Q: The target is the bacterial RNA-binding protein KhpA: MGEQSQSVDVRALIEQIAKALVDAPEEVSVEQIEGETTVFELTVAPDDLGKVIGRQGRVARALRALVGAAGIRARKRFGLEIIE

The starting binder is a nanobody: EVQLLESGGGEVQPGGSLRLSCAASGFTISSNSMSWYRQAPGKQREWVSTINDSGSTAYAESVKGRFTISRDNAKNTLYLQMSSLRAEDTAVYYCAAVVNDGGGEDDVVVYSMKYWGQGTLVTVKP

Structure prediction before any mutation:
């Protein structure tokens, strides 16, 4: 019913957040790998890796928390891998 | 150093079967996510199947019911059993591994390296 019309494209959301954080947004990509856990693989330019990880991993941890929460909403397990 | 070496490709008739192998060295496949991808000439790489560290498997819709991913942890080898092959399955097949390259505290391990094999060609004859 109403729930079907509200699906969030989590791959695209991750992509847009990463593009906002990096110097080379055109090199950002996110691949979605289906499974019991759906894994989103985020790739950025090498010089931008630190921007999506953040000091002491704070940005990466926040991204993983948001992705996991989106999974709970969708009743699916979601994970995030940041690929160098 | 991580290495992945695919084998088992070849020519096959439509409806036929092949088993691909990917011998891994430099890491333990049972502790990592292992995947098969394929790339037909002139096309983008396409995800085919993944087996994760818990042994859970997933498949692209185009191959569900026809392909089976598996591994032999004692041989550190990943497999793809392909059956009911079709012309559109013609591609170079790549083994890929996502390996955690961090060495620090659990809270600091935040990225992985993705490694690729050199590929093995599968041709399904018209």
């Amino acid at each position: 019913m109403g729930e079907q019309s509200q699906s969030v494209d989590v791959r695209a959301l991750i992509e847009q957040i990463a593009k906002a954080l990096v110097d080379a947004p055109e090199e950002v990509s996110v691949e979605q790998i289906e499974g019991e856990t759906t894994v989103f693989e985020l790739t950025v330019a090498p010089d931008d890796l630190g921007k999506v990880i953040g000091r002491q991993g704070r940005v990466a941890r926040a991204l993983r928390a948001l992705v996991g929460a989106a999974g709970i909403r969708a009743r699916k397990r979601f994970g995030l891998e940041i690929i160098e | 150093e991580v290495q992945l070496l695919e084998s088992g490709g070849g020519e096959v008739q439509p409806g036929g079967s092949l088993r691909l192998s990917c011998a891994a060295s430099g890491f333990t496949i049972s502790s990592n996510s292992m995947s098969w991808y394929r790339q037909a000439p002139g096309k983008q790489r396409e995800w085919v199947s993944t087996i994760n560290d818990s042994g859970s498997t997933a498949y692209a819709e185009s191959v569900k019911g026809r392909f089976t991913i598996s591994r032999d942890n004692a041989k550190n080898t990943l497999y793809l059993q392909m059956s009911s092959l079709r012309a559109e399955d013609t591609a170079v097949y790549y083994c890929a591994a996502v390996v955690n390259d961090g060495g620090g505290e659990d809270d600091v391990v935040v990225y992985s390296m993705k490694y690729w094999g050199q590929g093995t060609l599968v041709t399904v004859k018209p």

Where do they meet?

A: The site spans KhpA's strands, including Glu31, Ile33, Glu41 and Glu81 to Ile83, nearby loops, and helical residues such as Ile53 and Arg64. The nanobody's framework Tyr37 and Trp47 meet Glu31 and Ile33 respectively, while its CDR2 and CDR3 loops supply the other contacts. Numbering runs sequentially along each chain, with no antibody scheme. All structures and outcomes here are predictions, and experiments might show something different.

Q: What does V110S do in CDR3?

A: It is expected to reduce affinity. Val110 rests against target Ile53 and hydrogen-bonds through its backbone to Arg64. The serine variant cannot be placed reliably, so lost packing is only a possible cause.

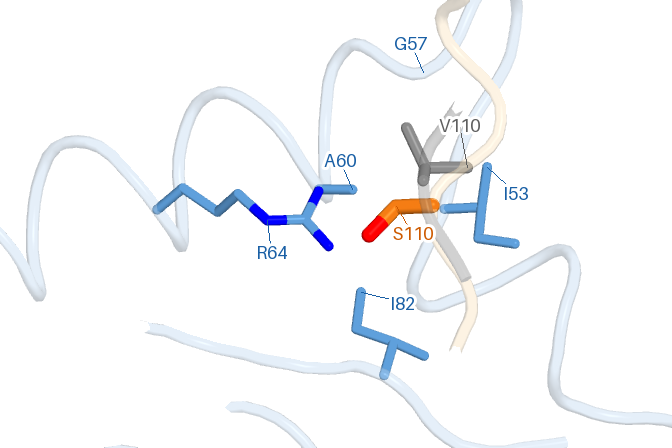
V110S overlaid on the earlier pose near Ile53 and Arg64, with the old side chain gray, the new one orange and target residues blue. In every panel, a dashed line is a polar contact in that particular model; the text goes by what most predictions agree on, which may be fewer bonds.

Q: And M113K, further along that loop?

A: It outperforms the start in silico and becomes the working design, the basis for further substitutions and comparisons. Both side chains lie against target Glu84. Lysine's positive charge plausibly suits that acidic neighbor, although no salt bridge appears.

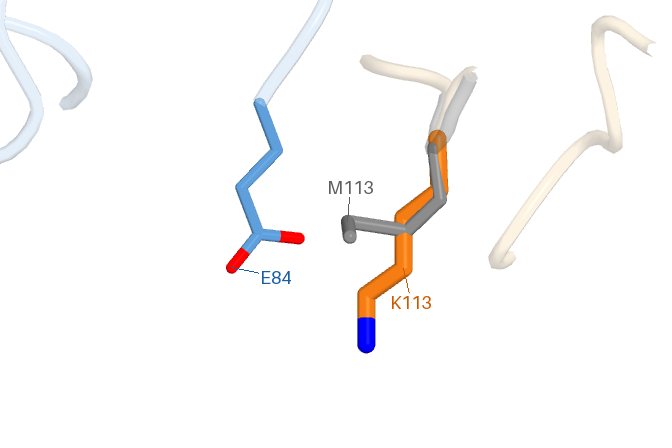
M113K beside target Glu84.

Q: What about E105L in CDR3?

A: Predicted affinity is about the same, so Glu105 stays. Leucine reaches target Ile53 where glutamate has no stable partner, and binder Asp101 no longer sits near the like-charged target Glu84, yet no benefit follows.

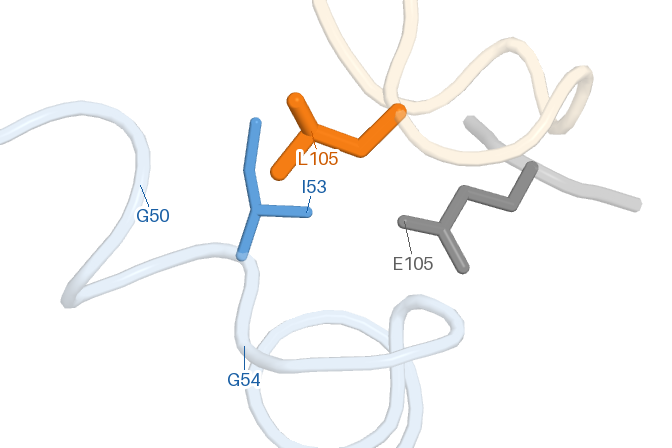
E105L near target Gly50, Ile53 and Gly54, with the old binder overlaid on the new pose.

Q: How does T50S+D101P fare?

A: The pair is neutral in silico and is set aside. In CDR2, either residue at 50 only grazes target Ile33. In CDR3, proline removes a negative charge near target Glu84 but forms no lasting contact.

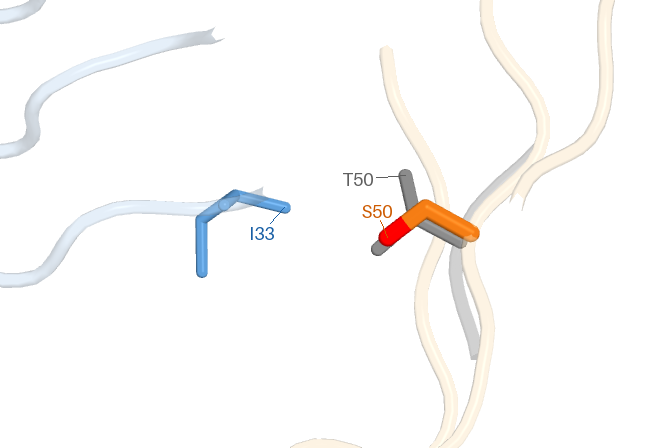
T50S beside target Ile33.

Q: And E105L+Y111N?

A: This step is expected to hurt. CDR3's Tyr111 lies against target Ile53, Ile82 and Glu84, while the variant's pose is uncertain. Since E105L alone is neutral, losing the aromatic ring is the likelier cause.

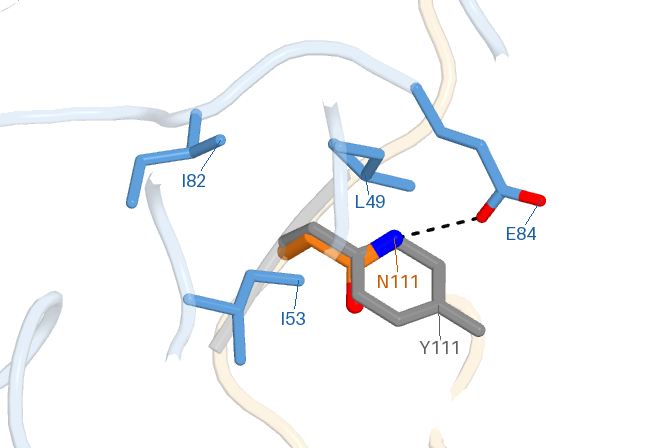
Y111N among target Leu49, Ile53, Ile82 and Glu84.

Q: What happens with K114H?

A: It is expected to reduce affinity sharply. Lys114, in CDR3, forms salt bridges with target Glu31 and Glu41. No dependable pose emerges for histidine, but a shorter, mostly uncharged side chain probably cannot replace those bridges.

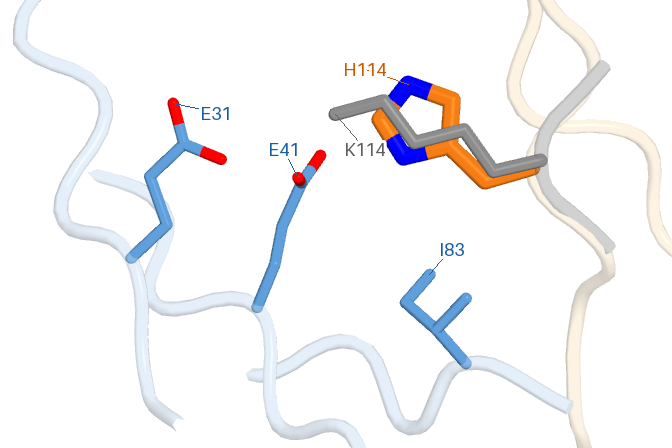
K114H with target Glu31, Glu41 and Ile83.

Q: What does V108Y do?

A: It makes little predicted difference, and valine stays. This CDR3 position trades a glancing contact with target Arg61 for packing against Gln56, so the ring seems to be accommodated without advantage.

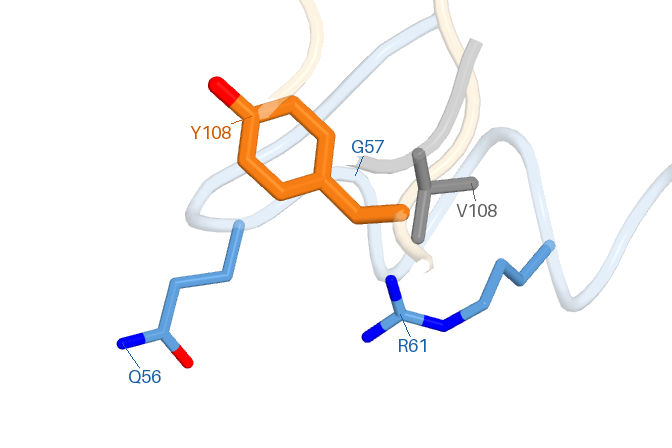
V108Y near target Gln56, Gly57 and Arg61.

Q: And nearby D106T?

A: It ties with the working design in silico and is not kept. Asp106 only brushes target Gln56, and threonine finds no regular partner. Binder Asp101 also loses its closeness to target Glu84, again without benefit.

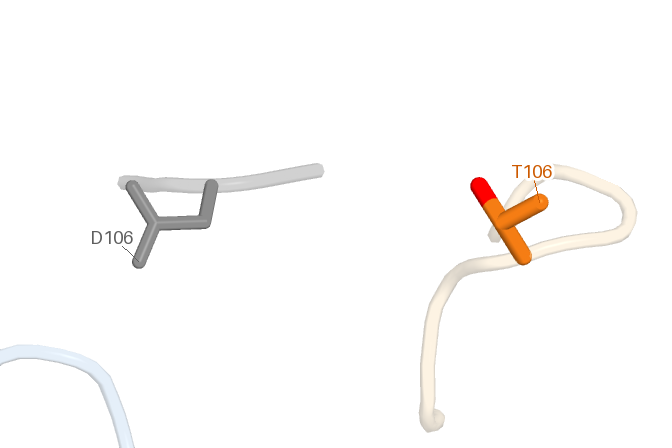
D106T with the old binder overlaid on the new pose and no target residue close enough to draw.

Q: How about S112D?

A: It underperforms badly in silico. CDR3's Ser112 hydrogen-bonds to target Glu81 and pairs backbone to backbone with Ile82 and Glu84. The variant has no trustworthy pose, but aspartate would plausibly repel Glu81 and disturb that pairing.

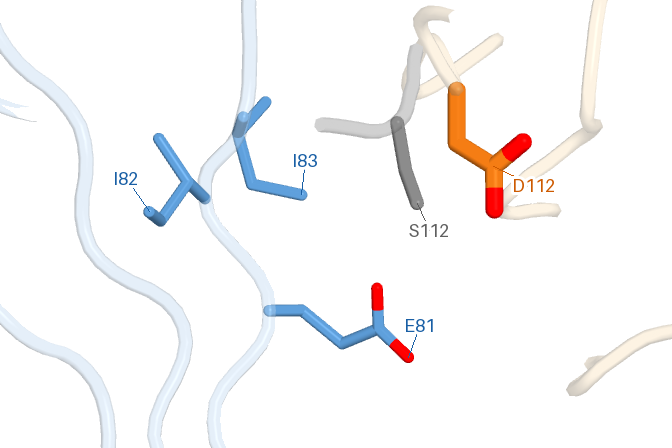
S112D overlaid on the earlier pose beside target Glu81, Ile82 and Ile83.

Q: What does N52W do in CDR2?

A: It is expected to enhance affinity and joins M113K in the working design. Asn52 has no consistent contact, whereas tryptophan lies across target Ile33, Gly35 and Val39. Its broad ring probably buries nonpolar surface that asparagine leaves uncovered.

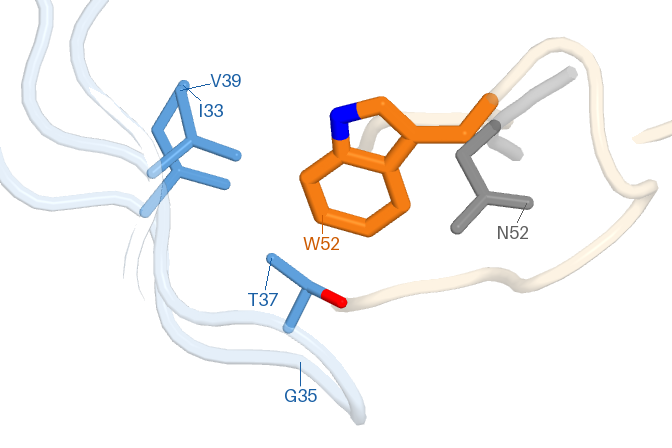
N52W with target Ile33, Gly35, Thr37 and Val39.

Q: And V110R?

A: Predicted affinity holds level, so valine remains. Arginine keeps the backbone bond to target Arg64 and adds a salt bridge with Glu81. However, it brings positive charge near Arg64, and binder Tyr111 loses contact with target Ile53, so gains and losses may cancel.

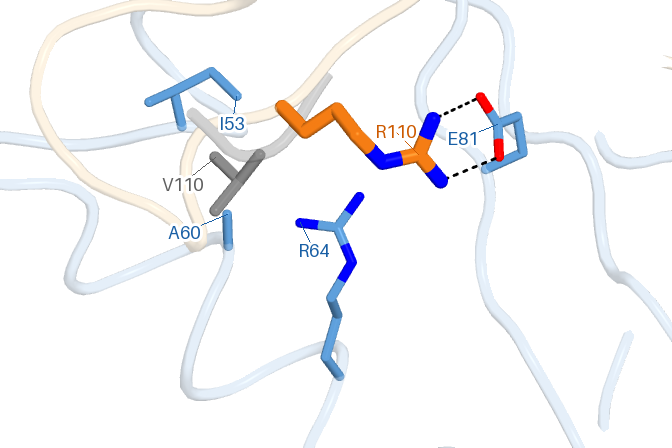
V110R among target Ile53, Ala60, Arg64 and Glu81.

Q: What about K113R?

A: It is expected neither to help nor to hurt, and lysine stays. Arginine still lies against target Glu84 and adds a salt bridge to it. Positive charge may be enough here, whichever residue supplies it.

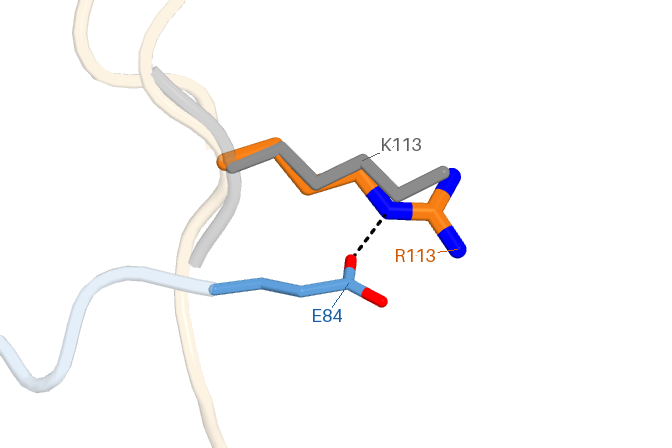
K113R beside target Glu84.

Q: How does D101V+V109T fare in CDR3?

A: The pair outperforms in silico, and both enter the working design. Neither old residue holds a stable contact at this point. Now Val101 grazes target Glu84, and Thr109 settles against Ile53, which binder Tyr111 releases. Binder Val108 gains packing with target Gly57 and Ala60 and a backbone hydrogen bond to Arg64. The loop seems to reseat along the helical surface, though neither substitution can be credited alone.

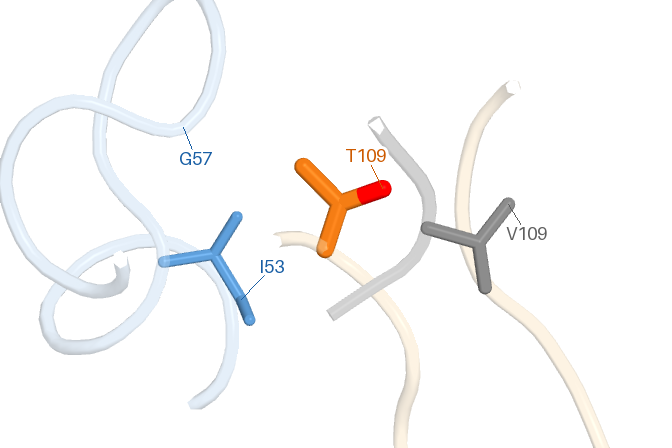
V109T near target Ile53 and Gly57.

Q: What does V108D do?

A: It leaves predicted affinity essentially unchanged and is not adopted. Aspartate keeps the contact with target Arg61 and the backbone bond to Arg64. A new salt bridge with Arg61 perhaps offsets the lost packing against Gly57 and Ala60.

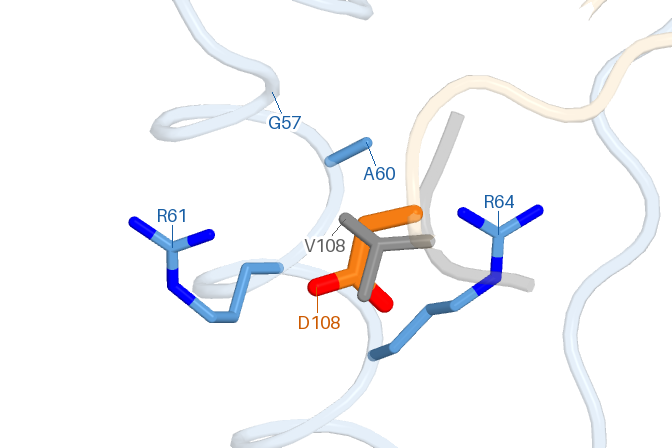
V108D with target Gly57, Ala60, Arg61 and Arg64.

Q: And W52Y+V108E?

A: This step is expected to hurt greatly. Tyr52 keeps target Val39 but loses Ile33 and Gly35. Glu108 retains target Arg61 and Arg64 but gives up Gly57 and Ala60, without the salt bridge aspartate makes. Both patches lose packing, and their shares of the damage cannot be separated.

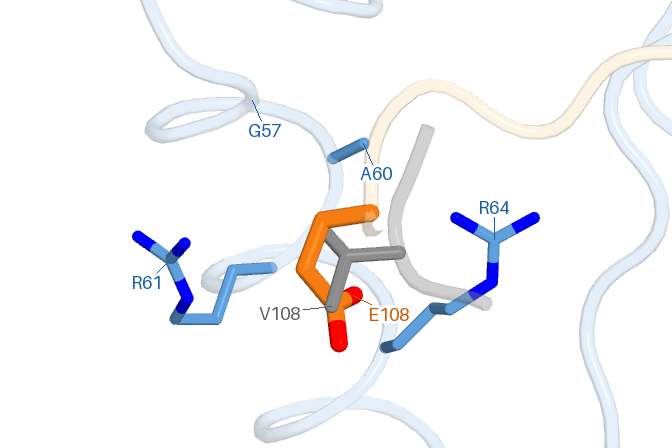
V108E with target Gly57, Ala60, Arg61 and Arg64.

Q: What about Y111S+K113G?

A: It underperforms by a wide margin in silico. Tyr111's packing against target Leu49, Ile82 and Glu84 gives way to faint contacts, and glycine loses Lys113's light touch on Ile83 and Glu84. Binder Val108 also lets go of target Ala60 and Arg64, although binder Ser56 gains a hydrogen bond to Glu36. Shrinking both side chains may loosen CDR3 more widely.

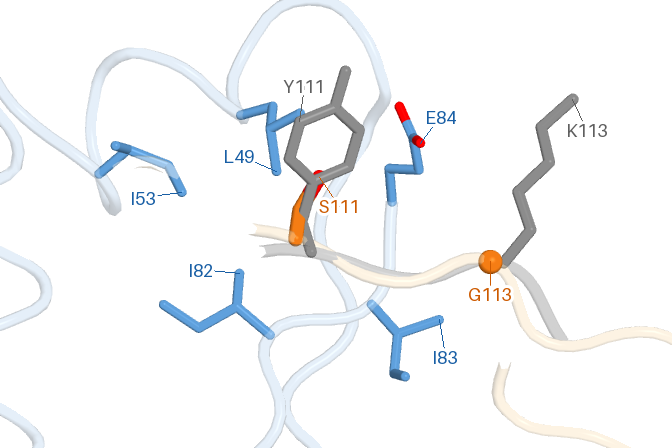
Y111S+K113G among target Leu49, Ile53, Ile82, Ile83 and Glu84.

Q: What does V110R do on the present working design?

A: It is expected to help and is carried forward. Valine and arginine both show just the backbone bond to target Arg64, so the contacts do not explain the gain. The same substitution is neutral before D101V+V109T, which suggests that its value depends on the surrounding loop.

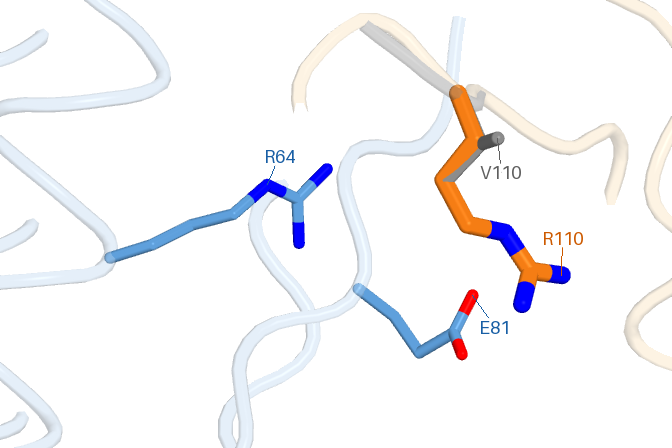
V110R near target Arg64 and Glu81.

Q: And S56G in CDR2?

A: The two designs are comparable in silico, so serine stays. It only skims target Glu36, and losing that contact with glycine appears to cost little.

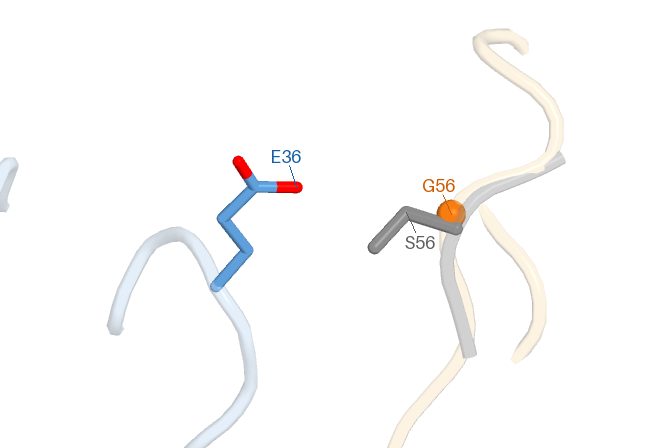
S56G beside target Glu36.

Q: How does W52I fare?

A: It is expected to reduce affinity. Tryptophan covers target Ile33, Gly35 and Val39, while isoleucine holds none of them steadily. Being hydrophobic seems insufficient without the ring's reach and flat face.

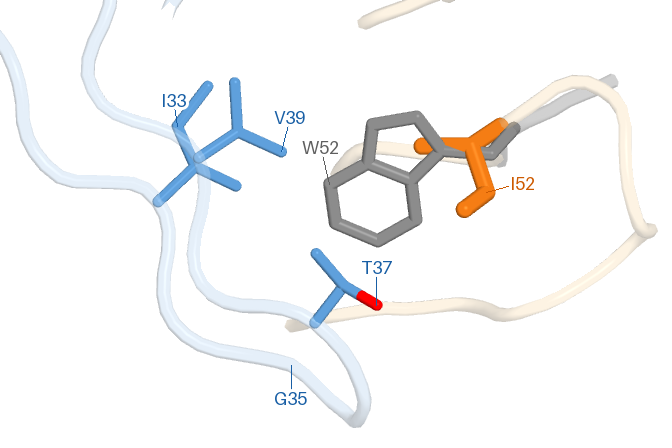
W52I with target Ile33, Gly35, Thr37 and Val39.

Q: Which design is best overall?

A: The one carrying N52W+D101V+V109T+V110R+M113K, which far outperforms the start in silico and has a confidently predicted interface. Its sequence is: EVQLLESGGGEVQPGGSLRLSCAASGFTISSNSMSWYRQAPGKQREWVSTIWDSGSTAYAESVKGRFTISRDNAKNTLYLQMSSLRAEDTAVYYCAAVVNVGGGEDDVTRYSKKYWGQGTLVTVKP

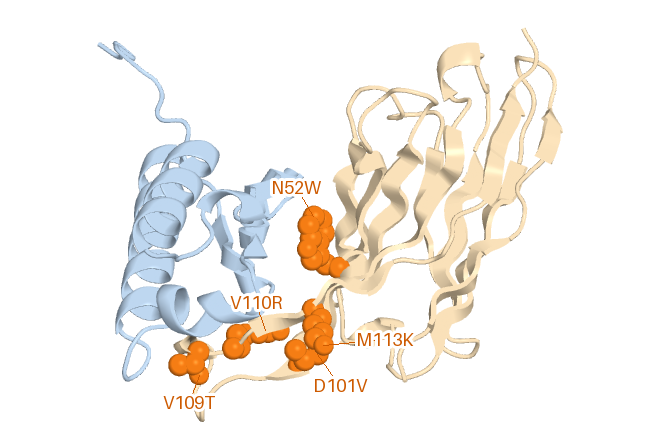
The final complex, with KhpA pale blue, the nanobody pale orange and side chains that differ from the start as orange spheres.

Q: What does KhpA want from a binder?

A: The predictions favor a CDR3 anchored along the target's last strand. That means aromatic Tyr111 against target Leu49 and Ile82, and small, neutral Ser112 bonding to Glu81 while pairing with the target backbone. They also favor positive charge at binder position 113, beside target Glu84, and Lys114 bridging target Glu31 and Glu41.

On the target's Ile33 and Val39 patch, they favor a broad ring, Trp52, with framework Trp47 and Tyr37 maintaining their contacts at Ile33 and Glu31. Along the helical surface, binder residues 108 and 110 make backbone bonds to target Arg64 and Thr109 covers Ile53. Arg110 is favored once Val101 and Thr109 are present together.

They disfavor aspartate at binder position 112, histidine at 114, serine at 110 and isoleucine at 52, as well as the paired substitutions that shrink Tyr111 or Trp52. An added salt bridge, as with K113R or V108D, does not by itself raise predicted affinity.